# Mutations at a nanobody interface with an ArsR family regulator

A site that mixes charged side chains, small hydrophobic patches and exposed loop backbone poses a chemical problem: a binder must cover the nonpolar surface without stripping water from polar groups it cannot pair. Here the site belongs to a DNA-binding transcriptional regulator of the ArsR family from Actinomycetes, and the binder is a nanobody. All structures are computed, and every binding outcome is a prediction drawn from the modelled interface rather than a measurement.

Target sequence: MGHGVEGRTAPAASLDPVSAVKVAETLQALASPNRLLILTRLRQSPCTVTDLSAAVGMEQPAVSNQLRLLRTLGLVAGDRSGRNIVYRLYDGHVAQLLDEAVYHIEHLRLGARDVG

Starting nanobody: QVQLQESGGGLVQAGGSLRLSCAASGFTVSINIMGWYRQAPGKEREFVAWITSSGNTDYADSVKGRFTISRDNAKNTVYLQMNSLKPEDTAVYYCARLLLGYPGIEYYWGQGTQVTVSS

The predicted pose of the binder on its target:
């Protein structure tokens, strides 16, 4: 993988204390296996609460509650389609954040000479 | 010791207004996700509003446009301004701190304050 930090524009401003709290809240939302499973399923394609419930093995009310939190935090968006809401990742930045986290873990496994 | 103390509930006529307060101790409101929930007799506790550390808010559809959640960081207090109250808003209102834990969302609840809206 040739995708280091070269060729990427760093964020324009340094992180001040107020912005640090906001970034930390977003990252704290990702520090849950269930929320990560919901987000990575949405990374594949938009879907409904019913589809997510089946994919992650959670009851629909619990999935709905997680989605409300994720929407409030700007990590997912929902659009009405008839009687259902179809959820998706908020934007490409959220998708890239998830991809980099997965890639990093896979890189550590391969680069640490894991023979198993 | 974490504590949440709600106040400001009472009896009000339909169309009236109330402002609920939630004074917090043992943690800092401004760096937590705080919310209001309500529970009518014989019903499950339901979401009313959330405010995140960044100030983003969300509301239940039934209260959008009528209720506003806010906070005062200097007083470590969360508010719920309730306007255009209806009899169906009658409930015990609970302040909550949301804990973003595994496997889901955990809540620390206050004691609740009664709101009664007469027709």
């Amino acid at each position: 993988m040739g995708h280091g930090v070269e060729g990427r524009t760093a964020p324009a401003a340094s992180l001040d204390p107020v912005s640090a709290v906001k970034v930390a809240e977003t990252l704290q939302a990702l520090a849950s296996p269930n929320r990560l499973l919901i987000l990575t399923r949405l990374r594949q394609s938009p879907c409904t609460v019913t589809d997510l419930s089946a994919a992650v093995g959670m009851e629909q009310p619990a999935v709905s509650n997680q989605l409300r939190l994720l929407r409030t935090l700007g990590l997912v968006a929902g659009d009405r389609s008839g009687r259902n809401i179809v959820y998706r990742l908020y934007d490409g930045h959220v998708a890239q954040l998830l991809d980099e986290a997965v890639y990093h873990i896979e890189h550590l496994r391969l680069g640490a000479r894991d023979v198993g | 010791q974490v504590q949440l103390q709600e106040s400001g509930g009472g009896l009000v006529q339909a169309g009236g207004s109330l402002r609920l307060s939630c004074a917090a101790s043992g943690f800092t409101v401004s760096i937590n996700i705080m919310g209001w929930y309500r529970q009518a007799p014989g019903k499950e506790r339901e979401f009313v509003a959330w405010i995140t550390s960044s100030g983003n808010t969300d509301y239940a559809d039934s209260v959008k446009g009528r209720f506003t959640i806010s906070r005062d960081n200097a007083k470590n207090t969360v508010y719920l301004q309730m306007n255009s109250l209806k009899p169906e808003d009658t409930a015990v209102y609970y302040c909550a701190r949301l804990l973003l834990g595994y496997p889901g969302i955990e809540y620390y609840w206050g004691q609740g304050t009664q709101v009664t809206v007469s027709s």

Numbering runs sequentially along each chain and follows no antibody scheme. Each variant is made from, and compared with, the best design so far, called the parent.

## CDR2 and its neighbouring loops

S53I replaces Ser53 of the binder's CDR2, which forms backbone and side-chain hydrogen bonds with target Glu25. With S53I in place, predicted binding stays about level, and the parent is kept. Ile53 retains the backbone bond and lies against target Val21 and Glu25, while binder Ser54 gains hydrogen bonds to Glu25. These contacts may offset the lost hydroxyl.

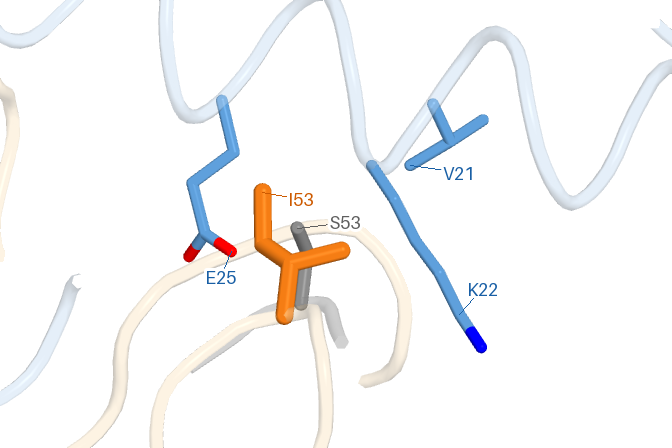
S53I beside target Val21, Lys22 and Glu25, with the old side chain in gray, the new one in orange and target residues in blue. Here and below, any dashes link polar atoms that lie close in one sampled model; a bond that most other predictions lack is treated as absent in the text.

S53R and G101Y together change the same Glu25-bonded serine and CDR3 Gly101, which grazes target Ser32 and Arg35. The pair weakens predicted affinity for the target and is dropped. The model cannot place this variant reliably, so its contacts offer no explanation, and neither mutation can be singled out.

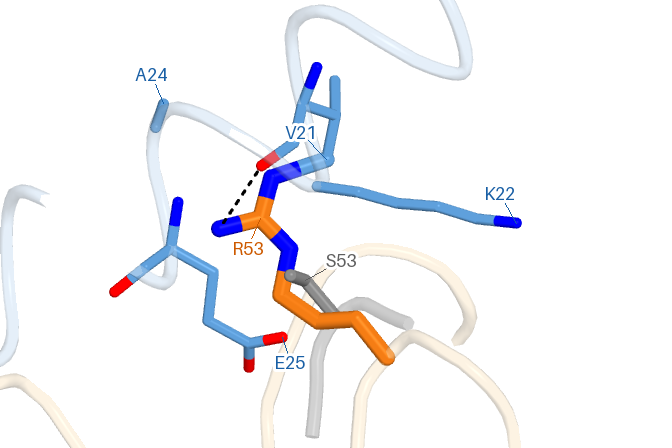
S53R with target Val21, Lys22, Ala24 and Glu25.

G101V alone puts a branched side chain on that glycine near target Ser32 and Arg35. Following G101V, modelled binding is reduced, and Gly101 stays. No dependable pose emerges, although the loop may need glycine's small size or backbone freedom, which would also fit the variant containing G101Y.

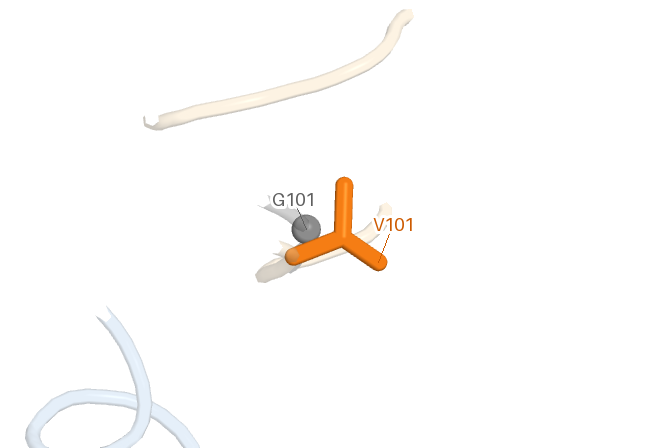
G101V, with no target residue near enough to be drawn.

S53H exchanges the hydroxyl that bonds to target Glu25 for an imidazole ring. Once S53H is made, the predicted interaction is undermined, and the parent stands. The binding geometry is uncertain. Since isoleucine is tolerated here, the shape or polarity of the ring is a likelier cause than the loss of the hydroxyl.

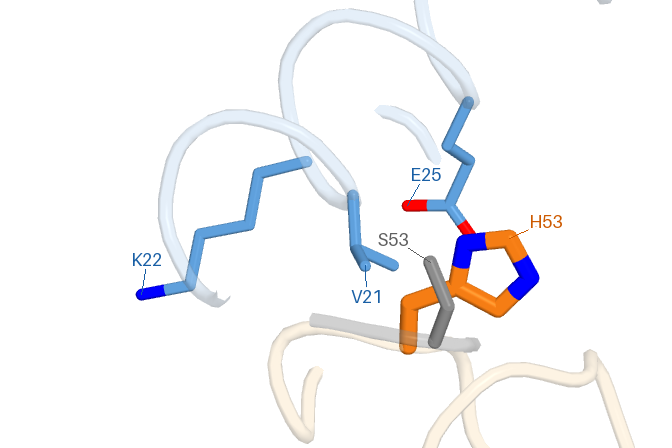
S53H with target Val21, Lys22 and Glu25.

I33N alters CDR1 Ile33, which rests on target Glu25 and Leu73. The variant is expected to lose affinity and is set aside. Asn33 cannot be located with confidence, but an amide plausibly makes a poorer neighbour for the target's leucine than a hydrocarbon does.

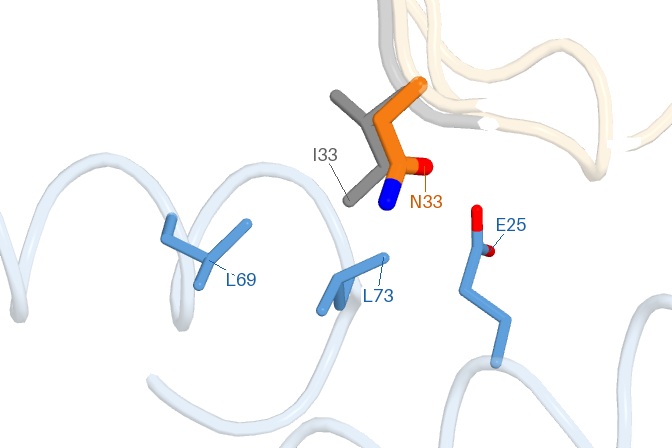
I33N with target Glu25, Leu69 and Leu73.

## CDR3 and the target surface from Gln28 to Arg35

P103S replaces binder Pro103, which makes only glancing contact with target Ser32 and Asn34. With P103S in place, predicted binding rises, and this variant becomes the parent. Ser103 itself only brushes Asn34, but backbone hydrogen bonds appear from binder Gly101 to target Arg35 and from binder Tyr102 to target Ser32. Removing the proline ring probably lets the loop settle where its backbone can pair with the target.

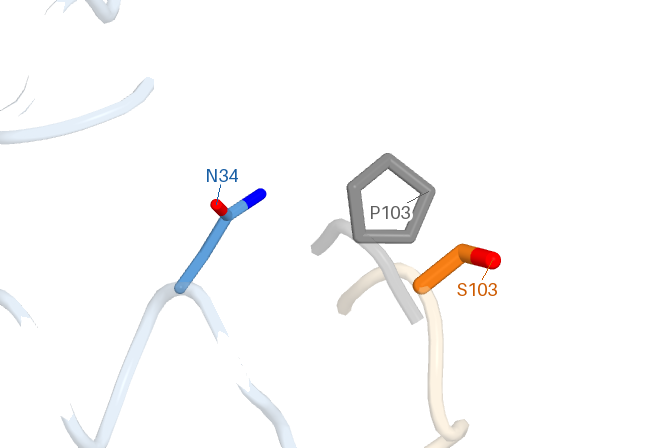
P103S beside target Asn34.

L100M changes binder Leu100, which sits against target Gln28, Ala29 and Leu69. The mutation improves computed affinity and is carried forward. Met100 keeps those partners, also reaches target Glu25, Arg35 and Leu73, and makes a backbone hydrogen bond with Gln28. Elsewhere on the binder, Ser54 gains hydrogen bonds to Glu25, Ile33 loses contact with it, and Ile105 meets target Asn65. The longer, unbranched methionine seems to fit between the target's helices better than leucine.

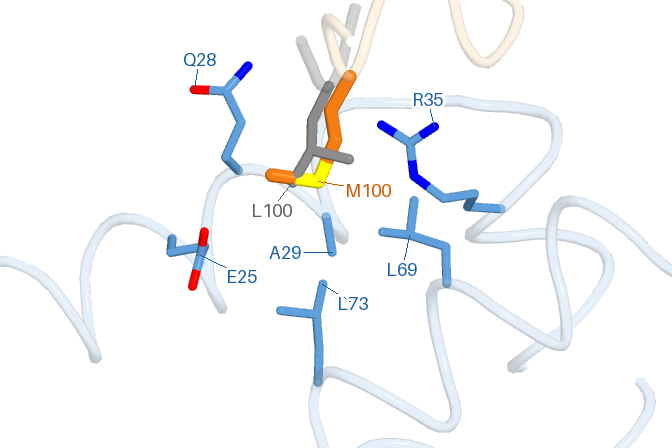
L100M among target Glu25, Gln28, Ala29, Arg35, Leu69 and Leu73.

Y102D replaces binder Tyr102, which covers target Pro33 and has a backbone hydrogen bond with Ser32. Following Y102D, predicted binding is reduced, so the tyrosine remains. Asp102 keeps the backbone bond but leaves Pro33. Binder Trp50 and Asn56 also lose hydrogen bonds to target Thr72, and binder Ile105 parts from target Gln66. Aromatic rings pack well on proline, and a short carboxylate is probably a poor substitute.

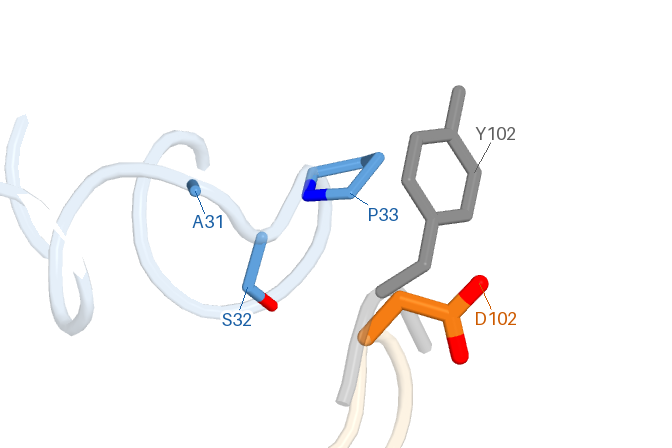
Y102D with target Ala31, Ser32 and Pro33.

## The Glu25 and Thr72 helices and their rim

S53I is now made in the parent carrying P103S and L100M, where Ser53 still hydrogen-bonds to target Glu25. Once S53I is made, the modelled interaction is strengthened, and the mutation is retained. Ile53 keeps the backbone bond and packs along Glu25, although binder Met100 gives up its Glu25 contact and its backbone bond with target Gln28. The contacts do not clearly explain the gain. The same mutation is neutral in the starting design, so its value appears to depend on the surrounding interface.

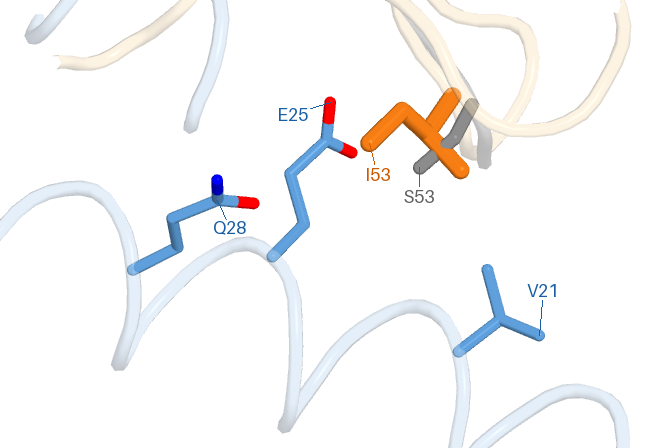
S53I with target Val21, Glu25 and Gln28.

N56A and G104D alter two peripheral binder residues: Asn56 lightly touches target Thr72, and Gly104 skims target Ser32, Arg35 and Gln66. The variant is predicted to gain affinity and becomes the parent. Ala56 remains at the edge of Thr72, Asp104 lies loosely by target Asn34, Met58 and Gln66, and binder Gly101 loses its backbone bond to Arg35. These changes do not account for the gain, and neither mutation can be credited alone.

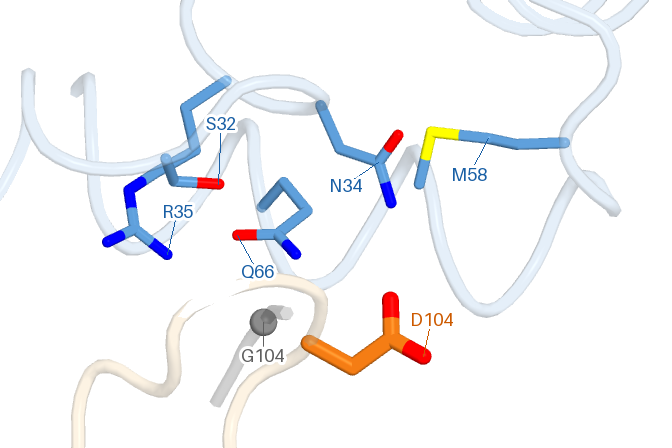
G104D with target Ser32, Asn34, Arg35, Met58 and Gln66.

W50D removes the indole of binder Trp50, which spans target Arg68, Leu69 and Thr72 and hydrogen-bonds to the threonine. With W50D in place, computed binding falls, and Trp50 is kept. Asp50 preserves the Thr72 contacts but loses Arg68 and Leu69. Binder Ile33 picks up Leu69 and binder Gly101 regains its bond to target Arg35, yet these apparently cannot replace the ring's broad coverage. No salt bridge to Arg68 appears.

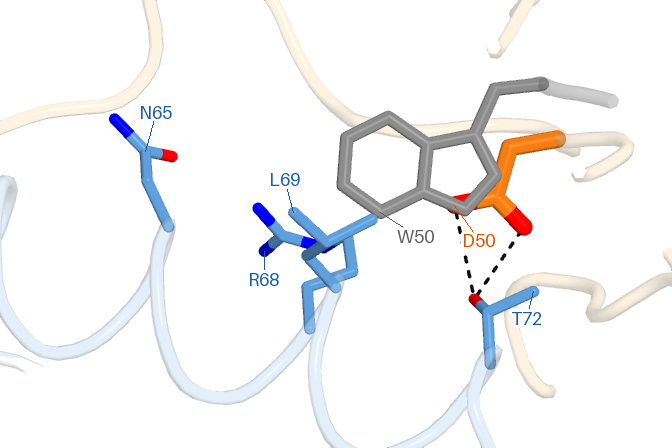
W50D with target Asn65, Arg68, Leu69 and Thr72.

S54W, D58L and Y107D are made together. In the parent, Ser54 touches target Lys22 and hydrogen-bonds to Glu25, Asp58 forms a salt bridge with target Arg71 and contacts Thr72, and Tyr107 grazes target Asn65. The combination greatly weakens predicted affinity and is discarded. No trustworthy pose results. Removing both a hydroxyl partner for Glu25 and a countercharge for Arg71 could be costly, but the individual effects are unresolved.

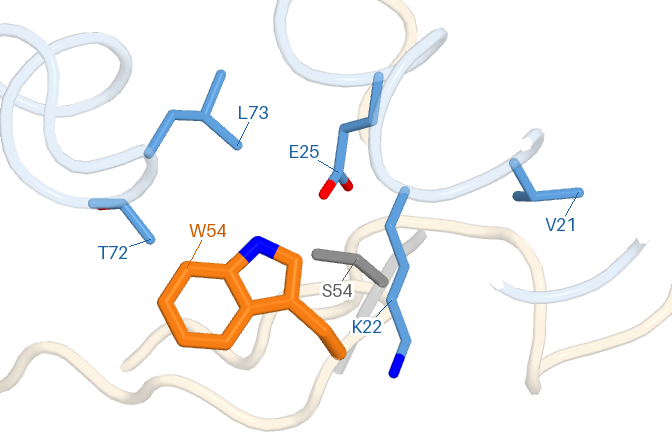
S54W with target Val21, Lys22, Glu25, Thr72 and Leu73.

T52D, D58E and Y107N change the same binder aspartate and tyrosine along with Thr52, which hydrogen-bonds to target Glu25 and lies against Thr72 and Leu73. Following these mutations, modelled binding is sharply reduced, and the parent is unchanged. The arrangement of the complex is again uncertain. Asp52 might repel Glu25, and the longer Glu58 might pair poorly with target Arg71, but neither idea is tested separately.

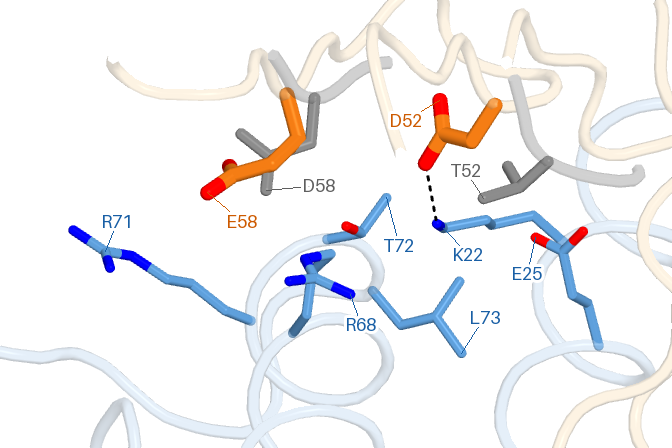
T52D and D58E with target Lys22, Glu25, Arg68, Arg71, Thr72 and Leu73.

## Around target Leu69 and Leu73

I105L moves the branch point of binder Ile105, which contacts target Asn65 and Leu69. Once I105L is made, the predicted interaction is preserved at about the parent's level, and Ile105 stays. Leu105 touches Asn65 but no longer Leu69, suggesting that this particular contact contributes little.

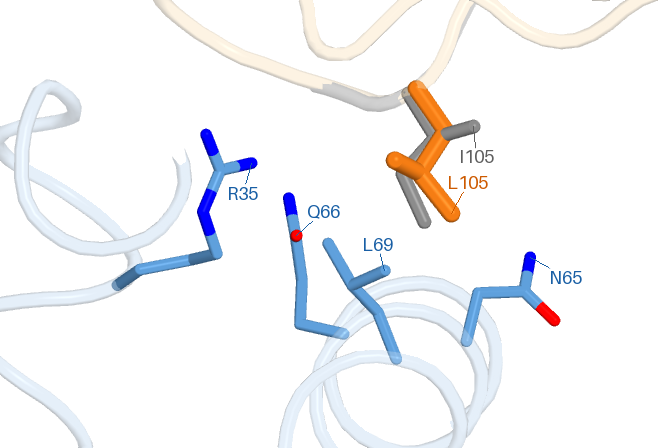
I105L with target Arg35, Asn65, Gln66 and Leu69.

I31S, T52V and L98I combine changes at binder Ile31 and Leu98, which have no persistent target contact in the parent, with one at Thr52, which bonds to target Glu25 and touches Thr72 and Leu73. The variant is expected to gain affinity, and all three mutations are carried forward. Val52 trades the hydrogen bond for packing against Glu25 and keeps its other partners. Binder Met100 regains Glu25, and both it and Gly101 form backbone hydrogen bonds with target Arg35. Valine, a nonpolar near-match for threonine in shape, may suit the surface by Leu73, although the other mutations could act indirectly through loop shape.

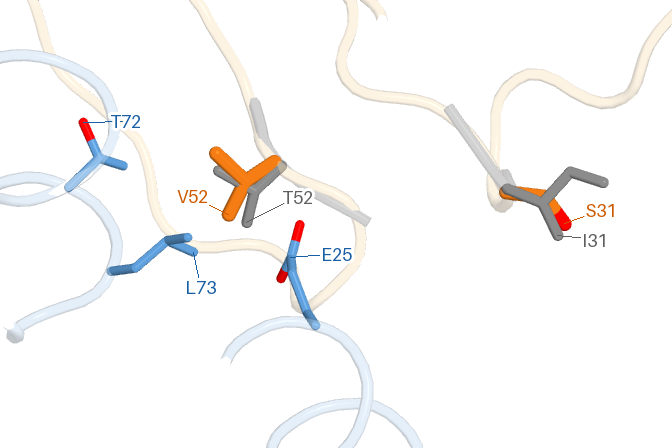
T52V and I31S with target Glu25, Thr72 and Leu73.

M100F, Y102I and D104G all lie in CDR3. Met100 contacts target Glu25, Gln28, Ala29 and Leu69 and has a backbone bond with Arg35; Tyr102 engages target Ser32 and Pro33; Asp104 brushes target Asn34, Met58 and Gln66. With these mutations in place, predicted binding falls, and the parent is kept. Phe100 contacts only Gln66 and Leu69, Ile102 keeps Pro33 but loses the Ser32 bond, and Gly104 has no lasting contact. Backbone bonds also vanish from binder Gly101 to Arg35 and from binder Ser103 to Asn34 and Gln66. The rigid phenyl ring may fit poorly and displace the loop, but its effect is not isolated.

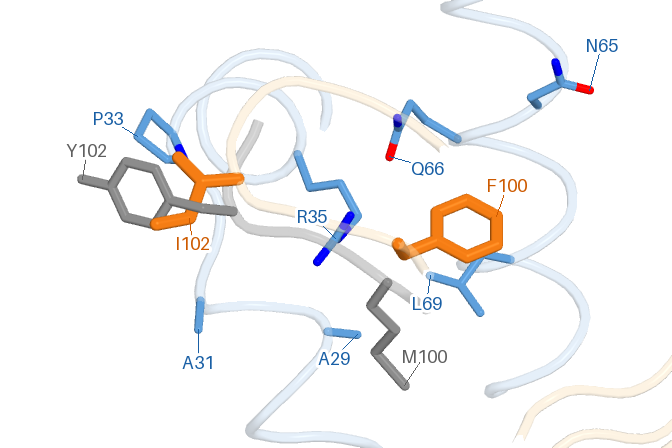
M100F and Y102I with target residues including Ala29, Pro33, Arg35, Gln66 and Leu69.

## The interface as a whole

The best design carries I31S, T52V, S53I, N56A, L98I, L100M, P103S and G104D. It is predicted to bind far better than the starting nanobody, and its interface is modelled with confidence.

Best design: QVQLQESGGGLVQAGGSLRLSCAASGFTVSSNIMGWYRQAPGKEREFVAWIVISGATDYADSVKGRFTISRDNAKNTVYLQMNSLKPEDTAVYYCARILMGYSDIEYYWGQGTQVTVSS

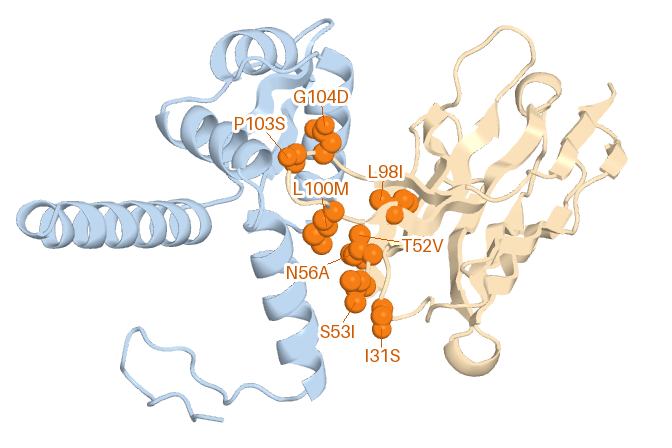
The whole complex, with the target in pale blue, the binder in pale orange and side chains that differ from the start as orange spheres.

The predictions favor a binder that covers the target's helices with nonpolar side chains and pairs the charges around them. In CDR2, this means a broad aromatic at position 50 over target Arg68, Leu69 and Thr72, compact branched residues at 52 and 53 beside target Glu25, and a small hydrogen-bond donor at 54. Binder Phe47 also covers Arg68, while Asp58 and Asp61 form salt bridges with target Arg71 and Arg80, respectively. Of these positions, only 50 and 53 are tested by single mutations.

In CDR3, the predictions favor a flexible hydrophobic chain at 100, glycine at 101, an aromatic ring at 102 against target Pro33, and serine over proline at 103, with backbone hydrogen bonds to target Ser32, Asn34, Arg35 and Gln66. Position 105 accepts isoleucine or leucine. The predictions disfavor aspartate in place of the binder's aromatics at 50 and 102, asparagine at 33, histidine at 53 and added bulk at 101. The largest predicted losses come from combinations that alter binder Asp58 and Tyr107 together with a partner of target Glu25.